Interviewer: The target is the ferrous iron transporter FeoA-like domain-containing protein from Bacillota.

Target sequence: MGIPMNKLGRGRSATVLGLTAQGAFRNRLLDLGLVPGTSVERVMTSPAGDPVCYRIRGAMIALRSSDAACVRVQD

Starting nanobody sequence: QLQLVESGGGLVQAGGSMRLSCAASGSISSYVMGWHRQAPGKQRELVAAISGSDTMYDDSVKGRFTISRDNTKNTVYLQMNSLKVEDTAVYYCARIPTVYDPRSYWGQGTQVTVSS

Folding the sequences together gives this model.
Amino acid sequence: MGIPMNKLGRGRSATVLGLTAQGAFRNRLLDLGLVPGTSVERVMTSPAGDPVCYRIRGAMIALRSSDAACVRVQD
Amino acid sequence: QLQLVESGGGLVQAGGSMRLSCAASGSISSYVMGWHRQAPGKQRELVAAISGSDTMYDDSVKGRFTISRDNTKNTVYLQMNSLKVEDTAVYYCARIPTVYDPRSYWGQGTQVTVSS
């Protein structure tokens, strides 16, 4: 269940449930640390909604909002 | 790839001001850009970040530091006011990693030394 990660509000944290992405793109998200059980925090957002910045185990990663939507989280 | 060159560092007295610049070799308008710093014996830490018009600051610099950028000059700035001795560090400009380019892009850094 959960929500898409791009719907997580600025400054809030959530736990990754899984990814809806497939293939090479899925592997890129996993390599960034977006694996089930990992905590993510939404740190900042562009007013245009692209890109957004997340903190994943202390590392800062920028994603387009559409890419972040492929990550499901439990807040 | 993208190359980043920091400038503007130097020696300044506590309470003073300094403006750092980060010249990029290409467009930065679509990137999240950040300033990090590393004090002697400490881990490199994010100080400020900018994405579009949105900004983020570490609590230790809020109200004193301002990040900005000029996309027509491919340059990021860090205006540092009310400097403290604890702000002494090497300051690095960075492009924050993305899904499509997970590589880290860092400049070589510019030393800021705040004397009492």
């Amino acid at each position: 269940m959960g929500i898409p990660m791009n719907k997580l509000g600025r400054g809030r944290s959530a736990t990754v449930l899984g990814l809806t992405a497939q293939g090479a793109f899925r592997n890129r998200l996993l390599d960034l640390g977006l694996v089930p059980g990992t905590s993510v925090e939404r740190v900042m957002t562009s007013p245009a909604g692209d890109p957004v910045c997340y903190r994943i185990r202390g590392a800062m990663i920028a994603l387009r909002s559409s890419d972040a939507a492929c990550v499901r989280v439990q807040d | 790839q993208l190359q980043l060159v920091e400038s503007g560092g130097g020696l300044v007295q506590a309470g003073g001001s300094m403006r750092l610049s980060c010249a990029a070799s290409g467009s930065i308008s679509s990137y999240v850009m950040g300033w990090h710093r590393q004090a002697p014996g400490k881990q490199r830490e994010l100080v400020a970040a900018i994405s579009g018009s949105d900004t983020m600051y570490d609590d230790s610099v809020k109200g004193r530091f301002t990040i900005s950028r000029d996309n027509t000059k491919n340059t990021v700035y860090l205006q540092m006011n009310s400097l403290k001795v604890e702000d002494t560090a090497v300051y690095y400009c960075a492009r924050i990693p993305t899904v499509y380019d997970p590589r880290s892009y860092w400049g070589q850094g510019t030393q800021v030394t705040v004397s009492s």

None of these binders has been made or tested, so every structure and binding effect is a prediction.

Numbering each chain sequentially, will D54V in the binder's CDR2 let it engage the target more strongly?

Designer: No, it is predicted to bind about as strongly. Aspartate only grazes target S46, while valine rests against it. That small gain in contact with a polar loop residue apparently counts for little, and the starting sequence remains the working design.

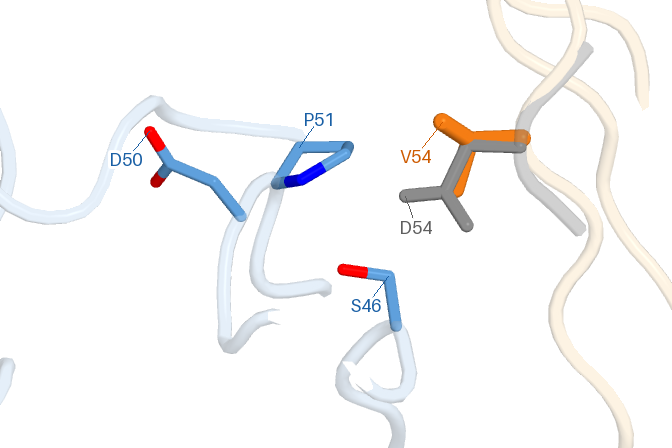
D54V near target S46, D50 and P51, with the old binder laid onto the new pose, the old side chain gray, the new one orange and target residues blue. Throughout, dashed lines are the polar contacts of just the one model drawn; the text counts only contacts that most of the models share.

Interviewer: Categorise I96L, in CDR3: affinity-enhancing, affinity-reducing or affinity-neutral.

Designer: Affinity-reducing, by prediction. Isoleucine lies against target strand residues M60, I61 and A62. Leucine loses I61 and only brushes target C53, M60 and A62. The two side chains are equal in size but branch at different carbons, so shape seems to matter here as well as hydrophobicity. I96 stays.

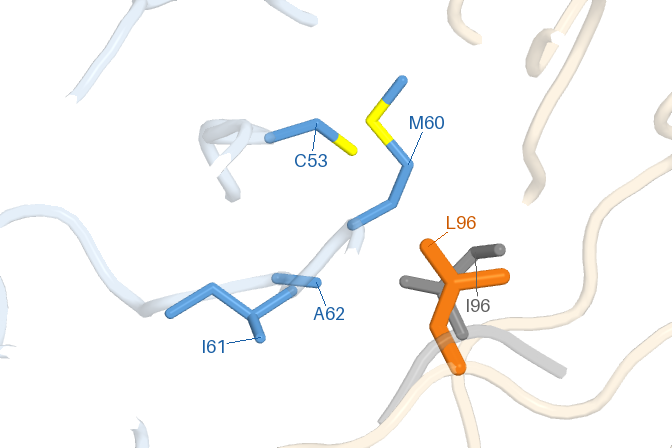
I96L beside target C53, M60, I61 and A62.

Interviewer: Does S51Y, in CDR2, reduce how well the binder holds onto the target?

Designer: Yes, the predicted hold is reduced. Serine scarcely reaches target P51, whereas tyrosine presses against both S46 and P51 in that loop. More contact need not mean a better fit, and the ring may be awkward to accommodate. Serine is kept.

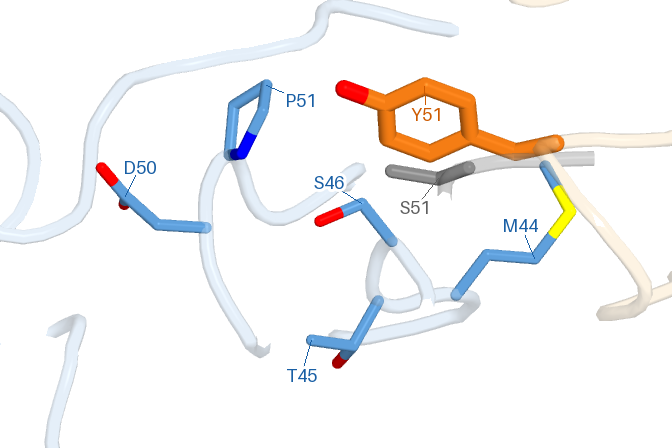
S51Y with target M44, T45, S46, D50 and P51.

Interviewer: Judge the CDR3 mutant P102L: does binding to the target drop?

Designer: No, predicted binding climbs. Proline makes only glancing contact with target L32, but leucine settles against both D31 and L32 on the target helix, probably because its nonpolar side chain reaches farther. Binder V99 also gains a backbone hydrogen bond to target R28, perhaps because removing proline lets the loop adjust. P102L joins the working design.

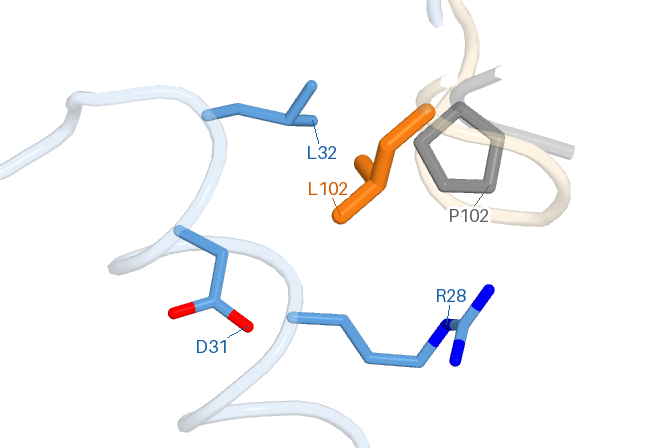
P102L beside target R28, D31 and L32.

Interviewer: On that background, will V99I in CDR3 make the binder engage more strongly?

Designer: No, about as strongly in the model. Both side chains nestle among target F25, R28, L29, L32 and L63, but isoleucine lacks the backbone hydrogen bond to R28. Binder P97 gains contact with target I61, while binder T98 and L102 lose target A62 and D31, respectively. The extra carbon brings no net benefit, so valine stays.

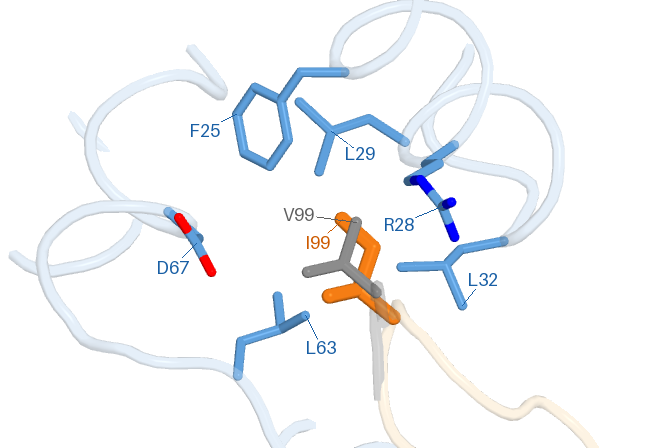
V99I among target F25, R28, L29, L32, L63 and D67.

Interviewer: Is T98D, also in CDR3, affinity-enhancing, affinity-reducing or affinity-neutral?

Designer: It is computed to be affinity-reducing. Either residue touches target A62, but with aspartate the binder shifts. Its framework residue L46 leaves target M44 and C53, its A49 picks up M44, and contacts around target P51 rearrange. A charge beside a nonpolar strand residue may be unwelcome, and threonine is retained.

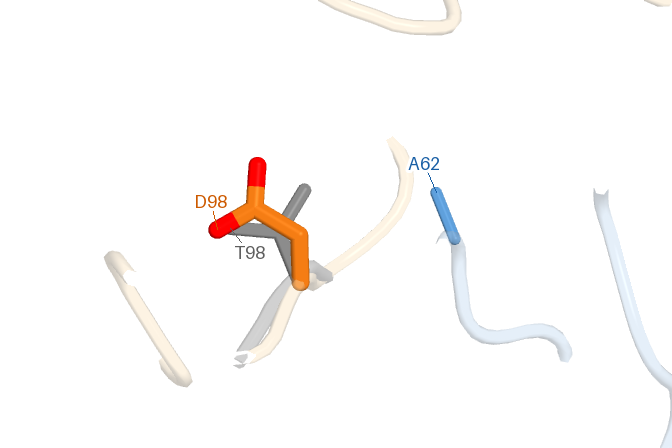
T98D next to target A62.

Interviewer: Does S51E loosen the binder's hold?

Designer: No, the predicted hold is essentially unaffected. In the working design, serine rests on target P51. Glutamate keeps that contact and adds a salt bridge to target R64. The cost of stripping water from the charges may cancel their attraction, and the substitution is not carried forward.

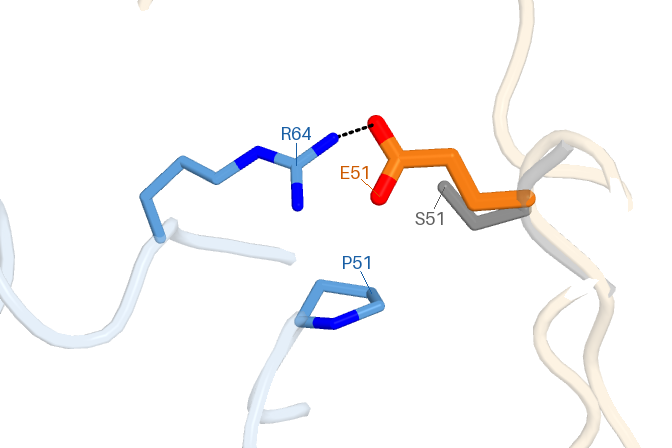
S51E with target P51 and R64.

Interviewer: Judge S51Y again, now with L102 in the binder: does binding drop?

Designer: Yes, it is predicted to drop here too. Serine and tyrosine both lie against target P51, so the ring finds no new partner. The contacts alone do not explain the loss, but seeing it on two backgrounds suggests that tyrosine suits this site poorly.

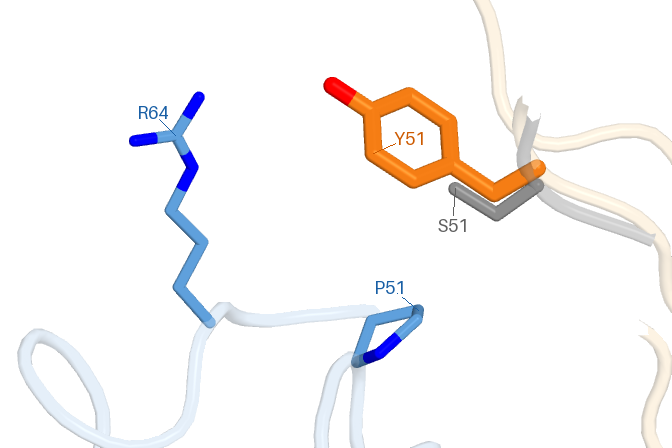
S51Y with target P51 and R64.

Interviewer: Will T98W let the binder engage the target more strongly?

Designer: No, less strongly, according to the prediction. Tryptophan extends beyond target A62 to P51 and R64, but the binder is repositioned. It gains contacts with target M44 and a salt bridge from its D54 to target R10, while its V32 loses target A62 and its L46 loses target M44 and C53. The large ring seems to disturb a better arrangement, so T98 stays.

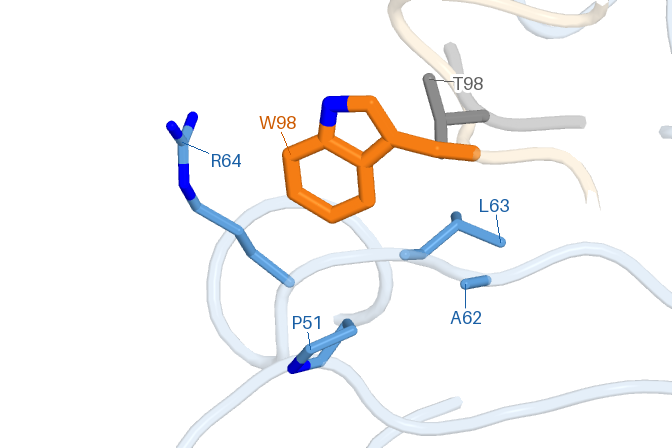
T98W beside target P51, A62, L63 and R64.

Interviewer: How would you categorise the effect of D54R on affinity?

Designer: Affinity-enhancing, and by a large predicted margin. Aspartate hardly meets target S46 and D50. Arginine lies along target S46, A48 and D50 and forms a hydrogen bond to the D50 backbone. Its long side chain appears to span the gap to this loop, and replacing a negative charge with a positive one near an acidic residue plausibly helps. The working design becomes D54R+P102L.

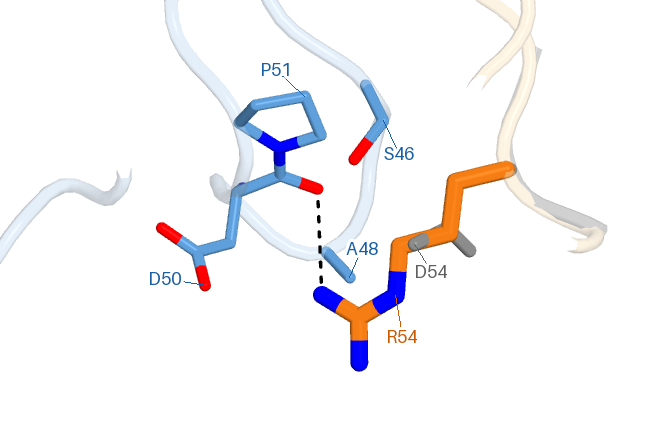
D54R with target S46, A48, D50 and P51.

Interviewer: Does I96E reduce how well the binder holds on?

Designer: Yes, the modelled hold is greatly reduced. Isoleucine covers target M60, I61 and A62, whereas glutamate finds no stable contact. The binder moves, and among the losses are its V32 contact with target A62 and its R54 hydrogen bond to target D50. A carboxylate is probably a poor match for this nonpolar patch, and isoleucine is kept.

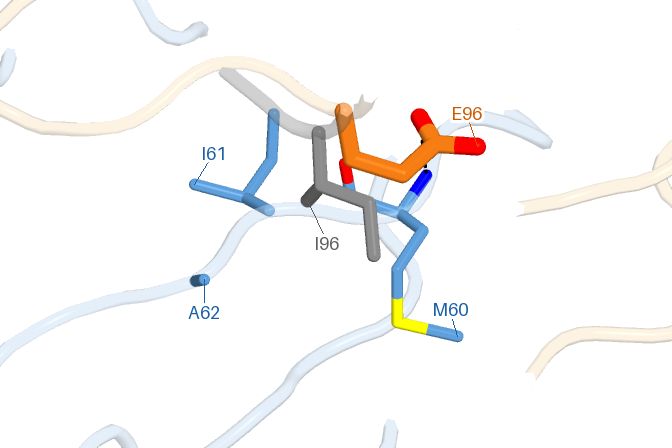
I96E near target M60, I61 and A62.

Interviewer: Judge the P97D mutant, one step along CDR3: does binding drop?

Designer: Yes, predicted binding drops sharply. Proline's backbone forms a hydrogen bond with the backbone of target A62. With aspartate, the binder cannot be placed reliably, so its new contacts are unknown. Proline's rigid ring may hold the loop in shape against the strand, and it stays.

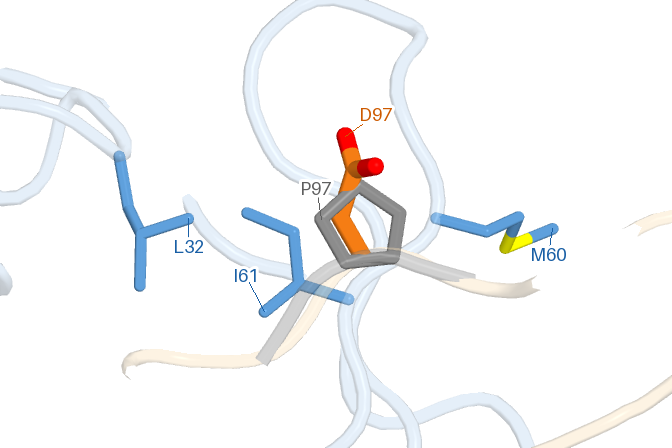
P97D with target L32, M60 and I61.

Interviewer: Will S51F give stronger engagement?

Designer: No, weaker engagement is predicted. Phenylalanine contacts target P51, as serine already does. Since tyrosine also fares worse and flexible glutamate is tolerated, the likely problem is the rigid bulk of an aromatic ring. The working design keeps serine.

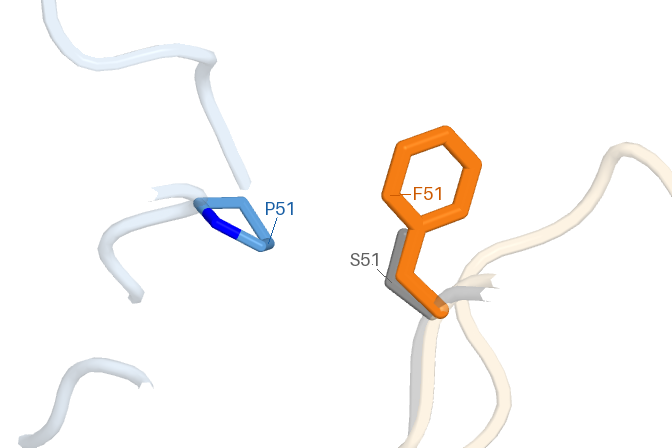
S51F next to target P51.

Interviewer: Categorise R54K: does it enhance affinity, reduce it or leave it alone?

Designer: It reduces predicted affinity. Lysine keeps the positive charge and the hydrogen bond to the backbone of target D50, but gives up the close fit against target S46, A48 and D50. Charge alone therefore seems insufficient, with arginine's broad, flat guanidinium group probably supplying useful surface. R54 stays.

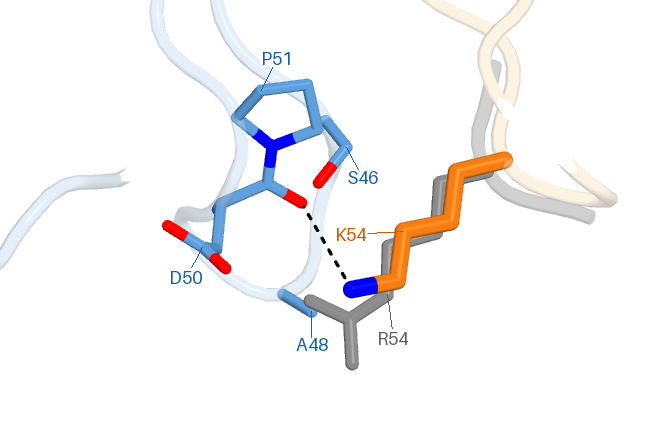
R54K with target S46, A48, D50 and P51.

Interviewer: Does P97Y weaken the hold on the target?

Designer: Yes, the computed hold is far weaker. Tyrosine retains the backbone hydrogen bond with target A62, adds another with M60, and touches A59 and I61. However, binder T98, V99 and Y100 lose contact with target A62, L29 and R64, respectively. Local gains seem to come at the expense of the rest of CDR3, which again fits a shaping role for proline.

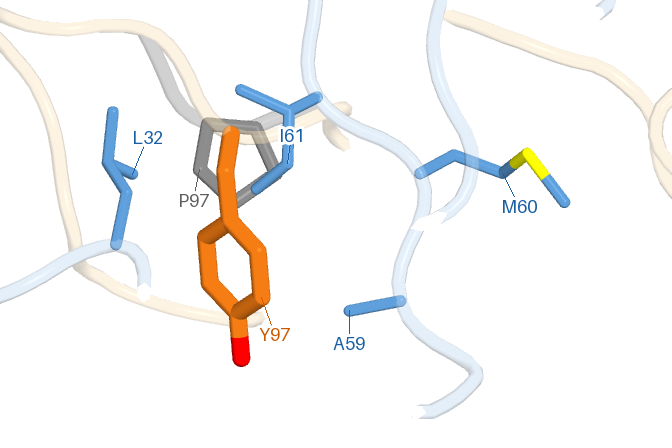
P97Y beside target L32, A59, M60 and I61.

Interviewer: Judge Y100E, in CDR3: does binding fall?

Designer: No, it climbs in the prediction. Tyrosine leans on target R64 and forms a hydrogen bond to it, while glutamate makes a salt bridge with the same residue. This puts a negative charge near target D67, but the attraction to arginine apparently outweighs the repulsion. The working design is now D54R+Y100E+P102L.

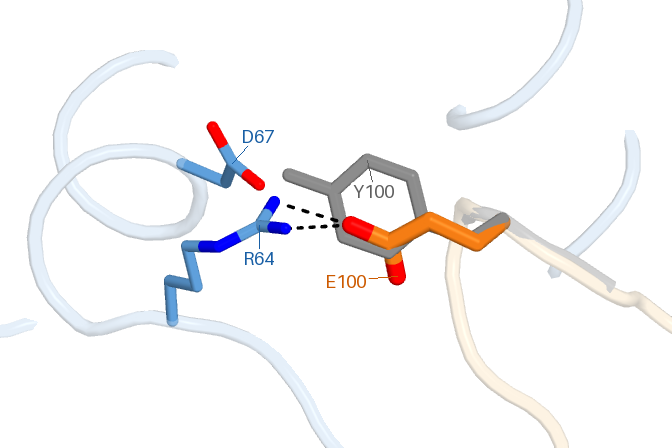
Y100E with target R64 and D67.

Interviewer: Will T98Y let this binder engage more strongly?

Designer: No, it is expected to bind much less strongly. Threonine now only skims target L32 and A62, while tyrosine lies against A62, L63 and R64. Other contacts appear too, including a salt bridge from binder R54 to target D50, so the contacts do not account for the loss. As with aspartate and tryptophan, threonine is preferred.

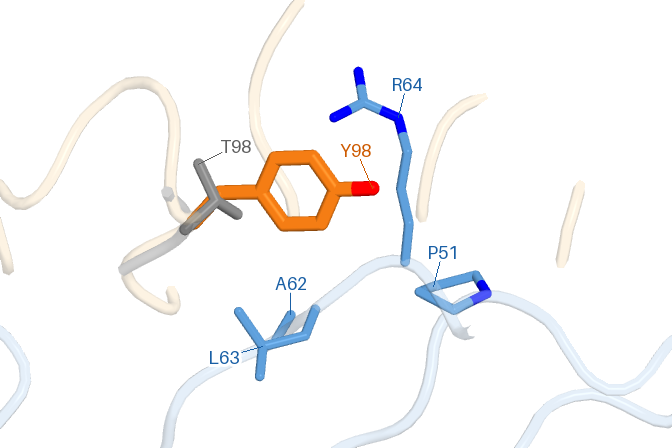
T98Y beside target P51, A62, L63 and R64.

Interviewer: Which category fits Y57F, in CDR2: enhancing, reducing or neutral?

Designer: Affinity-neutral, as modelled. Either ring makes only marginal contact with target M44, so the hydroxyl appears to contribute little to the interface. The working design is unchanged.

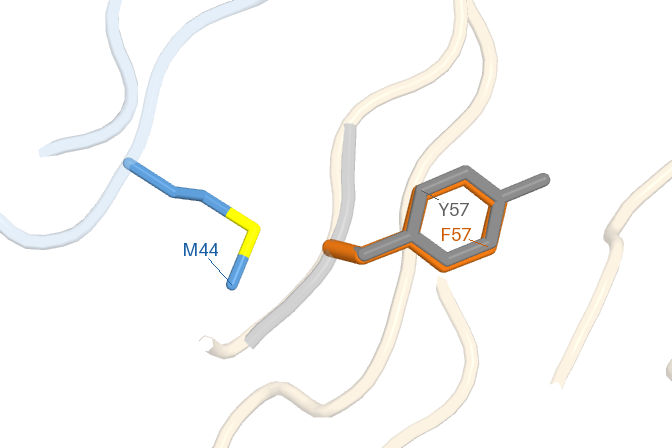
Y57F near target M44.

Interviewer: Does L102Y reduce the binder's hold?

Designer: No, the predicted hold is about the same. Tyrosine covers target D31 and L32 just as leucine does. Binder E100 no longer sits close to target D67, but that brings no clear advantage, and leucine stays.

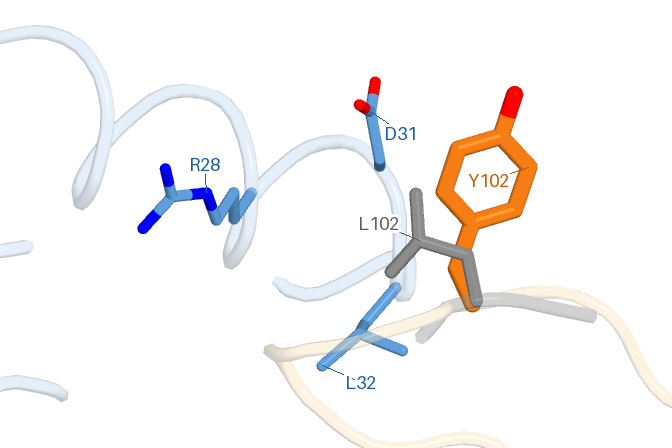
L102Y beside target R28, D31 and L32.

Interviewer: Which design comes out best overall?

Designer: D54R+Y100E+P102L, which is predicted to bind far better than the starting nanobody and has a confidently modelled interface.

Its sequence is: QLQLVESGGGLVQAGGSMRLSCAASGSISSYVMGWHRQAPGKQRELVAAISGSRTMYDDSVKGRFTISRDNTKNTVYLQMNSLKVEDTAVYYCARIPTVEDLRSYWGQGTQVTVSS

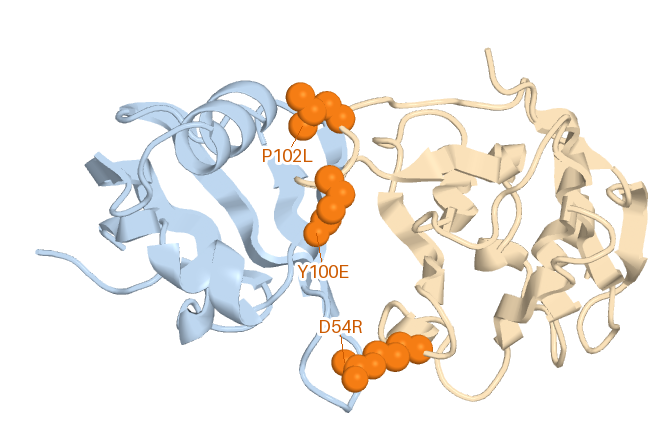
The whole complex, with the target pale blue, the binder pale orange and the side chains of D54R+Y100E+P102L as orange spheres.

Interviewer: What does this target want from a binder?

Designer: The predictions favor a closely fitted nonpolar core. Binder I96 covers target M60, I61 and A62, and binder P97 pairs its backbone with that strand. Against the target helix around L32, valine or isoleucine serves at binder position 99, and leucine or tyrosine at 102. Binder V32, L46 and M56 add contacts, though no mutant probes them.

Around that core, they favor arginine at binder position 54, reaching the target loop at D50, and glutamate at 100, paired with target R64. They disfavor aromatic rings at binder position 51, leucine or glutamate at 96, aspartate or tyrosine in place of P97, and an acidic or large aromatic residue in place of T98. Several of those substitutions add contacts yet lower predicted binding, so a new contact is best judged by what happens to the whole interface.